Scientist: The target is a phage tail assembly protein from Shinella, possibly just one domain: MASKQFKLSVPVTVDGTTYEILHIRALRFGDLESLFGAKNEIEAMKILLARLADVPQAVISSLEIDDVGQLLGGLGDDAQKIADRLPG

The starting design is a 90-residue minibinder: SREREADELFILFLRLVAAIEQGREEEAERIVERMERIVRRLLRDGDAEEVAREFRRFFERAYRTYRENPSGYILLFLVFIRILRRIFEQ

Co-folded model of the target and the binder:
């Protein structure tokens, strides 16, 4: 129950699978590390979103741009919980 | 350490996104100011002021447009990610 449902405005199909809803888990500090392994900031953003939604990166690449914006806006909801869950 | 300061920037950025979503302009402005100071400290080359001004321009654009155009967060996120990566790679 640590995930949110995000209904896509336009469903996407990748490798024969159609995605209409993404299940986005809460952001964790460990996810920050994914930002540094990518070739550039665009790929880093896609890797992060793909990790949170547990989907292939190609799904993120196929999203409508407004859906990407709304996903990113939703990440702010986790800020308080991340700060409260700092180690120690 | 740079890891701890990068973690601080990340937390601040997520709080900034939340403040933008909630229309909390004064809080968003305070967060941006704090992030600008951290960027200026961590990027010790001559580009730090330009980078901080660029981040502020993208924040202001995102704040003005997020209700009508959520894609404005994309550019703000990309600039932020670029800042983090540059801090680690210098």
């Amino acid at each position: 129950m640590a995930s949110k449902q995000f209904k896509l405005s336009v469903p996407v199909t990748v490798d024969g699978t159609t995605y209409e809803i993404l299940h986005i888990r809460a952001l964790r500090f460990g996810d920050l590390e994914s930002l540094f392994g990518a070739k550039n900031e665009i790929e880093a953003m896609k890797i992060l979103l793909a990790r949170l939604a547990d989907v292939p990166q190609a799904v993120i690449s196929s999203l409508e741009i407004d859906d990407v914006g709304q996903l990113l806006g939703g990440l702010g909801d986790d800020a308080q919980k991340i700060a409260d869950r700092l180690p120690g | 350490s740079r890891e701890r300061e990068a973690d601080e920037l990340f937390i601040l950025f997520l709080r900034l996104v939340a403040a933008i979503e909630q229309g909390r302009e004064e809080e968003a402005e305070r967060i941006v100011e704090r992030m600008e100071r951290i960027v200026r400290r961590l990027l010790r080359d001559g580009d730090a002021e330009e980078v901080a001004r660029e981040f502020r321009r993208f924040f202001e654009r995102a704040y003005r447009t997020y209700r009508e155009n959520p894609s404005g967060y994309i550019l703000l996120f990309l600039v932020f990610i670029r800042i983090l990566r540059r801090i680690f790679e210098q």

Where do they meet?

Colleague: The binder's first and fourth helices lie across a largely hydrophobic, helical surface including target L32, L35, F36, M45, L72 and L75. Nothing here is measured: the structures and the verdict on every mutation are computer predictions. Mutations always refer to the binder, and each trial is compared with the reference, the best design so far.

Scientist: The first trial is L14P/E21M/S71D. L14 touches target L27, L75 and A79, E21 touches target G73, and S71 target I65. Is this predicted to make a better binder?

Colleague: No, a far worse one, with no reliable binding pose. Proline probably disrupts the first helix, though the other mutations may contribute.

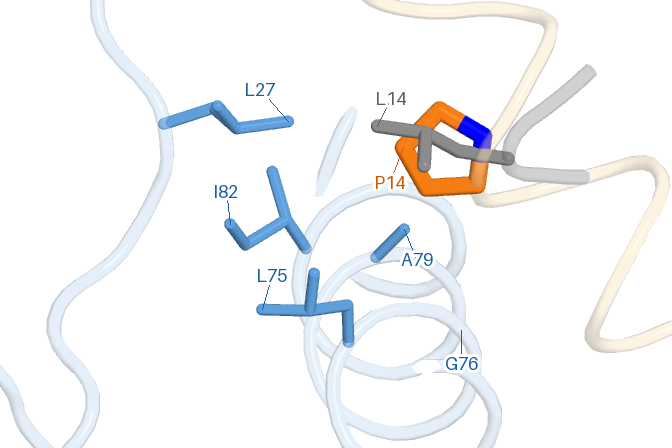
L14P near target L27, L75 and A79, with the old side chain gray, the new one orange and target residues blue. These views use one predicted model apiece and draw its polar contacts as dashes; a bond that most other predictions lack is treated as absent in the text.

Scientist: In D7N/L78K, D7 rests against target F29, and L78 against target E41, I42 and M45. Is the variant expected to bind more poorly than the reference?

Colleague: Yes, far more poorly, and its placement is uncertain. Lysine could pair with target E41, but plausibly suits the greasy I42 and M45 badly.

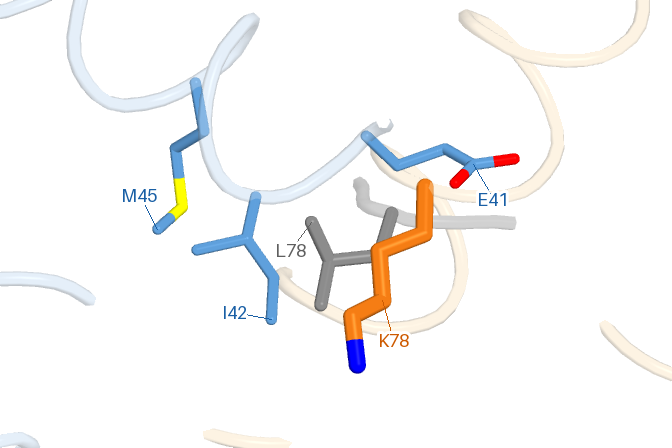
L78K beside target E41, I42 and M45.

Scientist: Take F10V/Y73M. F10 meets target L27 and L32, and Y73 target L72 and G73. Does this damage the modelled interface?

Colleague: No, binding likely benefits greatly, and this becomes the reference. V10 keeps only target L32, while M73 adds target G69. Binder Y66 now reaches target G73, although binder E21 sits near the like-charged target D77. Slimmer side chains may let the helices settle closer, but neither mutation can be credited alone.

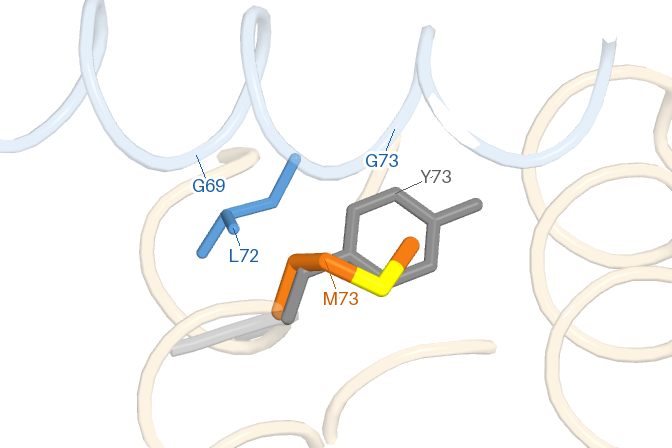
Y73M beside target G69, L72 and G73.

Scientist: I'm tempted to drop R15I/F77E/F88Y. R15 grazes target A79, Q80 and A83, F77 lies on target L72 and L75, and F88 on target F36. Would I miss a better binder?

Colleague: No, drop it; predicted binding falls sharply, leaving no trustworthy pose. A carboxylate against the target's leucines is the likeliest problem.

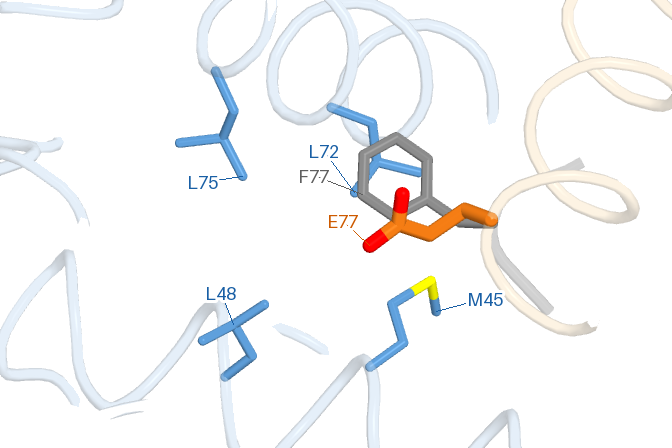
F77E near target M45, L48, L72 and L75.

Scientist: With E21D/L78M/F88M, E21 is near target D77, L78 on target E41, I42 and M45, and F88 on target F36. Does predicted affinity beat the reference?

Colleague: No, it is poorer. Both methionines keep those partners, and D21 touches target G73 but remains near D77. Binder I81 trades target M45 for A44, and binder R85 loses target N40. These shifts don't clearly explain the decline.

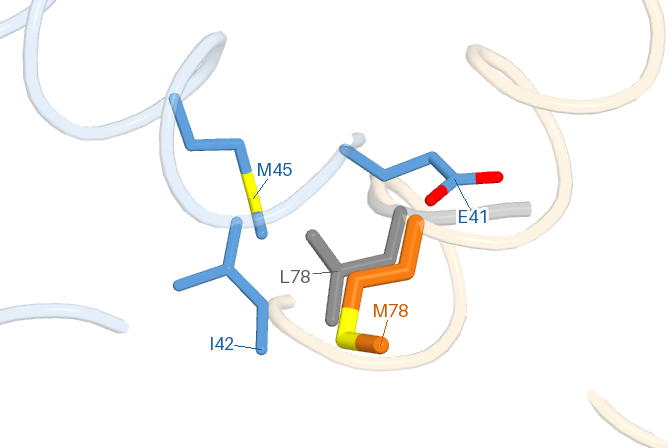
L78M beside target E41, I42 and M45.

Scientist: Consider Y66L/I81G/R85L. Y66 touches target G73, and I81 target L35, E41 and M45. R85 hydrogen-bonds to the target backbone at L35 and A38 and touches F36 and N40. Does the change favour binding or disfavour it?

Colleague: The prediction strongly disfavours it and offers no dependable pose. Glycine removes hydrophobic bulk and loosens helices, while leucine cannot make arginine's hydrogen bonds. Either could be costly.

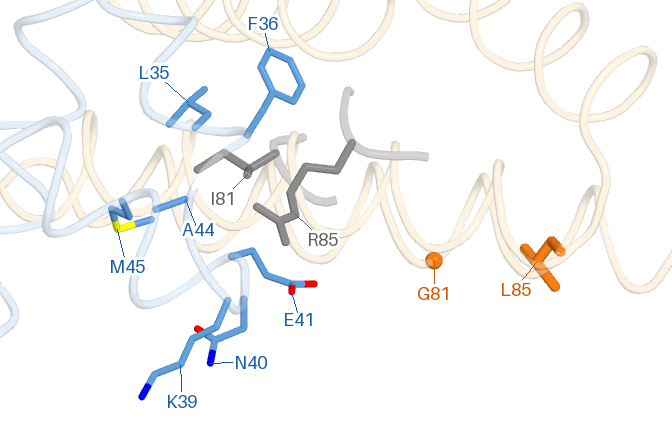
R85L and I81G laid onto the earlier design's pose, near target L35, F36, E41 and M45.

Scientist: In D7E/R82H/R85W, D7 touches target F29 and L86, R82 forms a salt bridge with target E41, and R85 bonds to the backbone of target L35 and A38. Is this a better binder in the prediction?

Colleague: No, a worse one. E7 keeps its partners, and H82 hydrogen-bonds to target E41. W85 spreads over more target surface but keeps only the bond to L35. Extra packing may not replace the lost polar contacts.

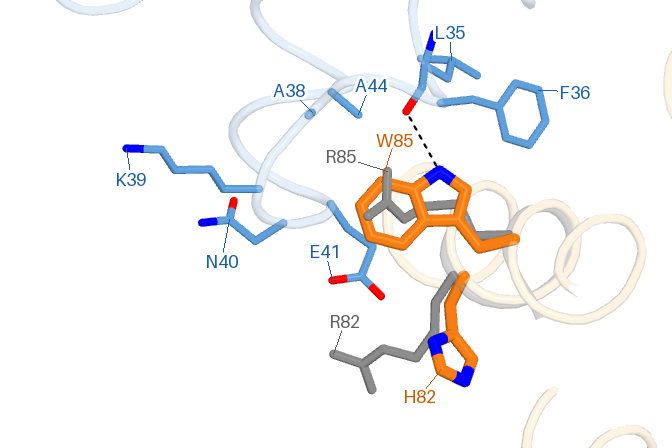
R85W and R82H near target L35, A38, N40 and E41.

Scientist: For F77I/L84K/F88Q, F77 covers target L72 and L75, while L84 and F88 both touch target F36. Is computed binding weaker than the reference's?

Colleague: Yes, much weaker, with no settled pose. Isoleucine may underfill the space at 77, and target F36 has both partners turned polar at once.

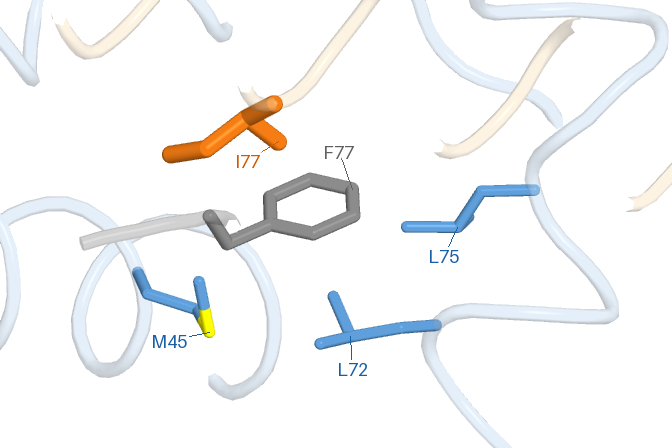
F77I near target M45, L72 and L75.

Scientist: F77Y/R85L alters the ring on target L72 and L75 and the arginine bonded to the target backbone. Does the predicted interface suffer?

Colleague: Yes, severely; no convincing complex emerges. Tyrosine may bury an unpaired hydroxyl, and leucine gives up the backbone bonds. I cannot separate the two.

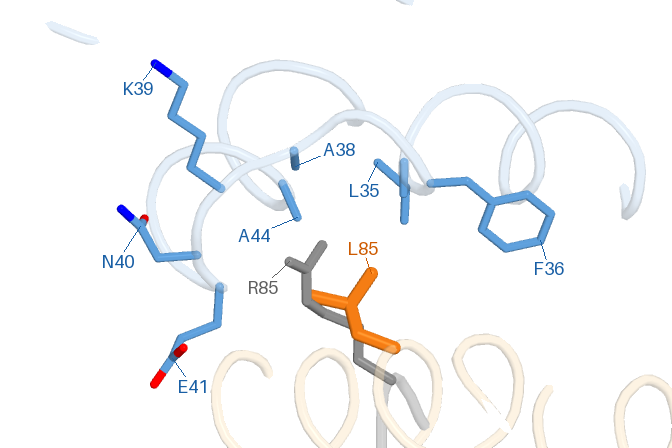
R85L near target L35, F36, A38 and N40.

Scientist: Next is D7L/A18E/I74S. D7 meets target F29 and L86, A18 target G76, and I74 target M45, I65, V68 and L72. Would skipping it cost me a better binder?

Colleague: No, expected binding drops steeply. L7 keeps its partners, but E18 brings its negative charge against target D77. S74 exchanges its hydrophobic contacts for a hydrogen bond to the backbone of target G69, probably a poor trade.

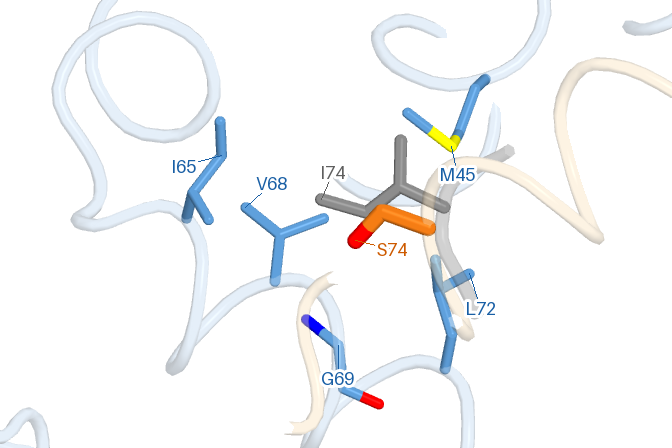
I74S near target M45, I65, V68, G69 and L72.

Scientist: I74W/L78N changes two residues touching target M45, with I74 also on target I65, V68 and L72, and L78 on target E41 and I42. Is modelled affinity better than the reference's?

Colleague: No, far poorer, and the pose is unresolved. Tryptophan may be too large for that hollow, and asparagine too polar for its neighbours.

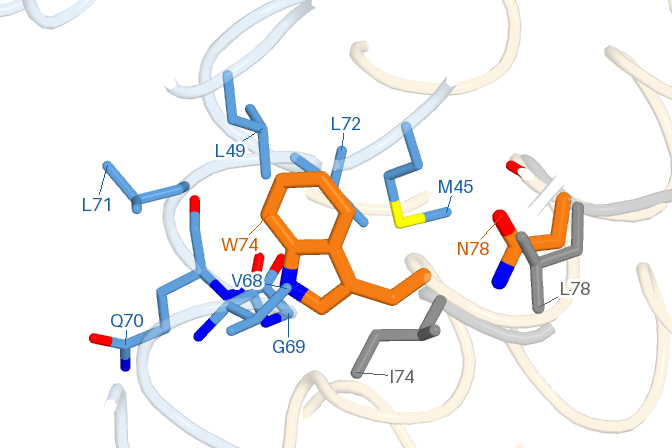
I74W and L78N laid onto the earlier design's pose, near target E41, M45, V68 and L72.

Scientist: In D7E/A18K/F77W, D7 lies by target F29 and L86, A18 by target G76, and F77 by target L72 and L75. Which way does predicted binding move?

Colleague: It improves, making this the reference. E7 keeps only target F29. K18 gains a salt bridge to target D77, and W77 keeps both leucines while hydrogen-bonding to the backbone of target L72. The complementary charge and larger ring may both help.

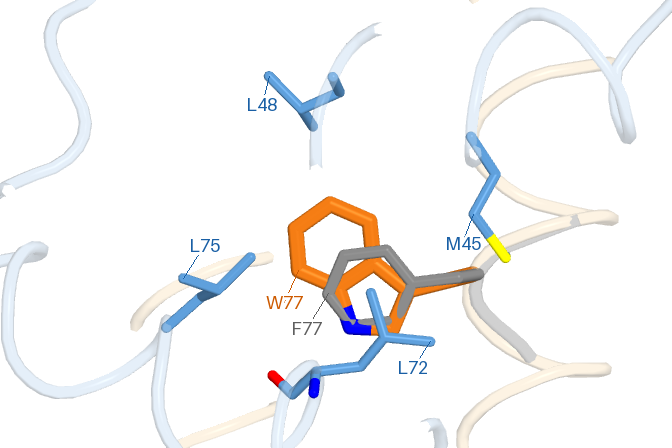
F77W near target M45, L48, L72 and L75.

Scientist: Now S71A/R82Q/F88K. S71 touches target I65, R82 pairs with target E41, and F88 rests on target F36. Should we expect a better binder?

Colleague: No, the prediction is worse. A71 only skims target I65, Q82 touches target E41 without a salt bridge, and K88 stays on target F36. Binder M73 also loses target G69. Several small losses may add up.

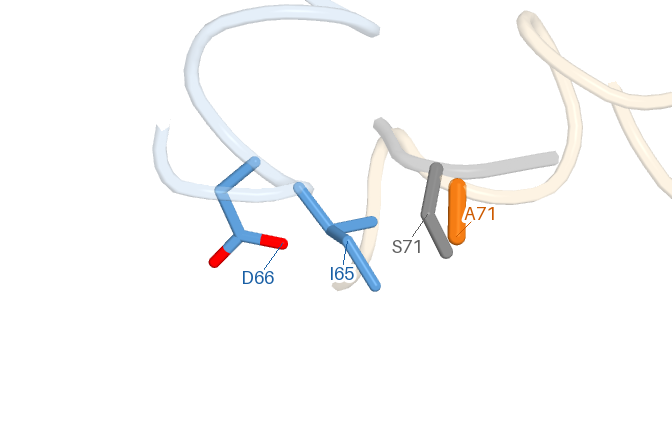
S71A beside target I65 and D66.

Scientist: With E7M/I74V/F88H, E7 touches target F29, I74 target M45, I65, V68, G69 and L72, and F88 target F36. Is this predicted to bind more poorly than the reference?

Colleague: No, more strongly, so it becomes the reference. M7 reaches target L86 as well as F29, V74 keeps everything but target G69, and H88 stays on target F36. Methionine plausibly suits its nonpolar neighbours better than glutamate. Binder W77 loses its hydrogen bond, so that bond seems dispensable, and binder L84 leaves target F36.

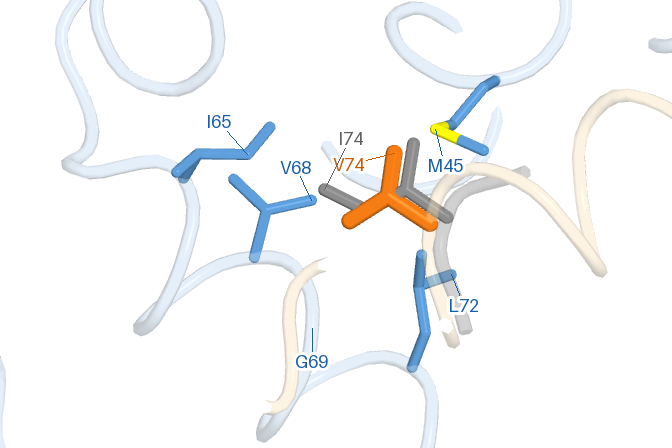
I74V near target M45, I65, V68 and L72.

Scientist: In K18Q/R85Y, K18 pairs with target D77, and R85 now bonds to the backbone of target L35, A38 and K39. Does this harm the computed interface?

Colleague: Yes, binding likely suffers. Q18 keeps target G76 but loses the salt bridge. Y85 gains packing on target L35, F36 and E41 yet retains only the bond to L35. As with tryptophan, a ring seems an incomplete substitute, though Q18 may share the blame.

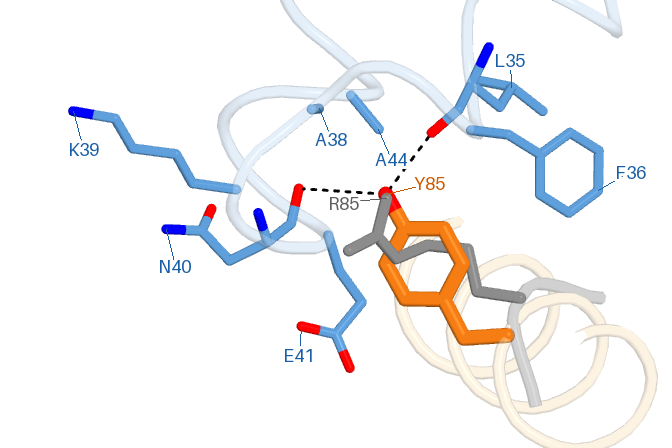
R85Y near target L35, F36, A38, K39 and E41.

Scientist: Y66F/M73F/R85G involves Y66 on target G73, M73 on target G69, L72 and G73, and R85 with its backbone bonds. If I leave it out, do I miss a better binder?

Colleague: No, predicted binding is far weaker. F66 has no consistent contact, F73 loses target L72, and G85 hardly reaches the target. The missing arginine probably matters, and a ring at 73 may also fit less well.

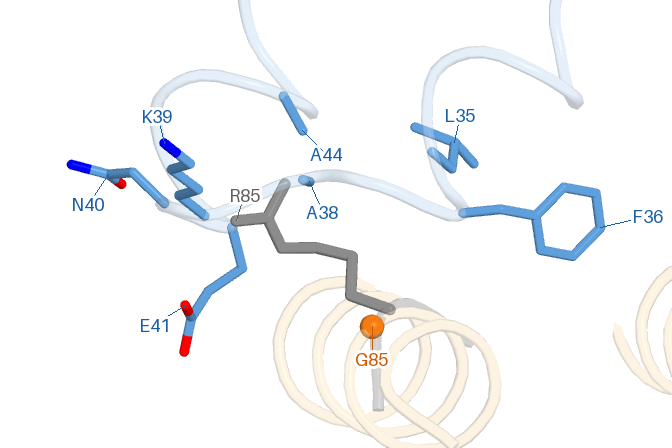
G85 replacing R85 near target L35, A38, K39 and N40.

Scientist: For A6F/I11V/E36Q, binder A6 and E36 have no lasting target contact, and I11 touches target A83 and L86. Does expected affinity exceed the reference's?

Colleague: No, it is about equal, so the reference stays. F6 reaches target F36, V11 trades target L86 for I82, and Q36 remains out of contact. This edge appears tolerant, unless gains and losses cancel.

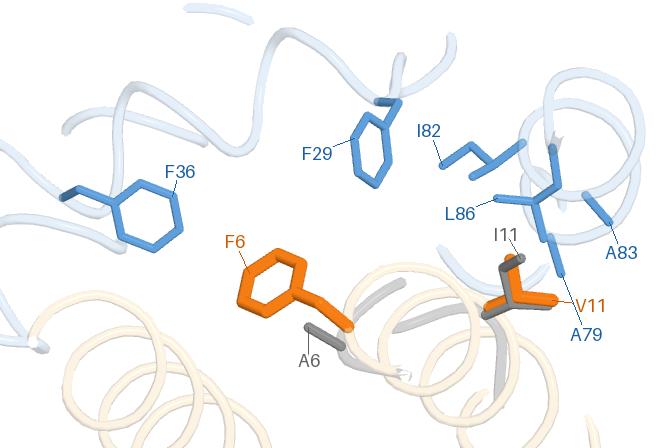
I11V and A6F near target F36, I82, A83 and L86.

Scientist: In R4Q/L14H/R85Q, R4 brushes target L86 and P87, L14 touches target L27 and A79, and R85 holds the target backbone. Does the prediction favour this?

Colleague: It strongly disfavours it, with no credible pose. Histidine puts a polar ring in a hydrophobic spot, and glutamine may be too short for arginine's bonds.

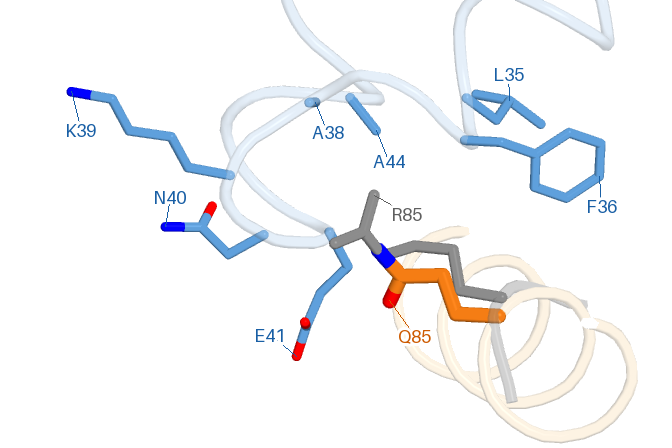
R85Q laid onto the earlier design's pose, near target L35, A38, K39 and N40.

Scientist: R4K/I11F/R82A changes R4 near target L86 and P87, I11 on target A83 and L86, and R82, paired with target E41. Is it a better binder by prediction?

Colleague: No, about the same. K4 grazes target P87, F11 adds target A79 and I82, and A82 touches target E41 without the salt bridge. Binder R85 loses its bond to target K39. Either the bridge matters little or the added packing compensates.

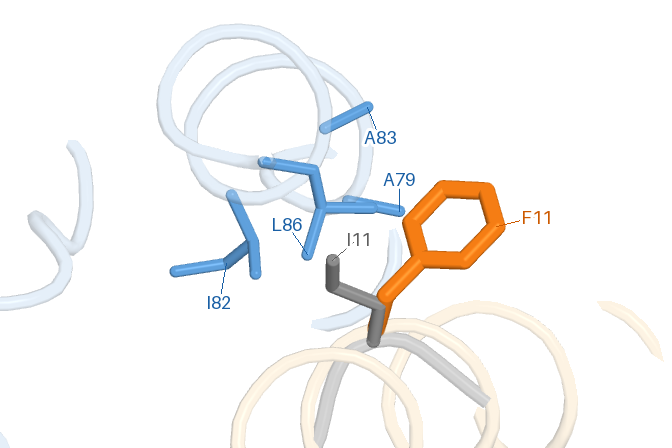
I11F beside target A79, I82, A83 and L86.

Scientist: Which design comes out best overall?

Colleague: The one carrying D7M/F10V/A18K/Y73M/I74V/F77W/F88H, predicted to bind far better than the start, with a confidently modelled interface: SREREAMELVILFLRLVKAIEQGREEEAERIVERMERIVRRLLRDGDAEEVAREFRRFFERAYRTYRENPSGMVLLWLVFIRILRRIHEQ

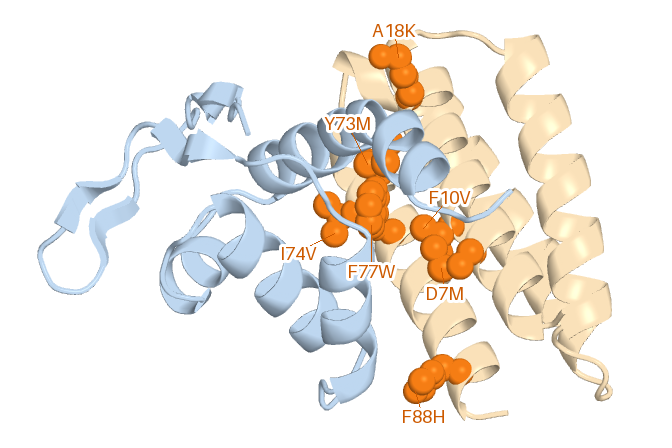
The final complex, with the target pale blue, the binder pale orange and side chains that differ from the start as orange spheres.

Scientist: So what does this target want from a binder?

Colleague: The mutations came in groups, so each preference is an inference. The predictions favour a hydrophobic core on the binder: leucine at 14 and 78, valine or isoleucine at 74, isoleucine at 81, and tryptophan or phenylalanine at 77 against target L72 and L75. They also favour valine at 10 with methionine at 73, and accept methionine at 7.

Around that core, they favour lysine at 18 facing target D77 and arginine at 85 bonding to the target backbone at L35, A38 and K39; every variant replacing that arginine fares worse. Position 11 accepts hydrophobic side chains of different sizes, 88 accepts histidine, and the salt bridge from 82 may be optional.

The things to avoid are proline or glycine in the contact helices, charged or small polar groups in the core, a bulky ring at 74, and added negative charge beside target D77.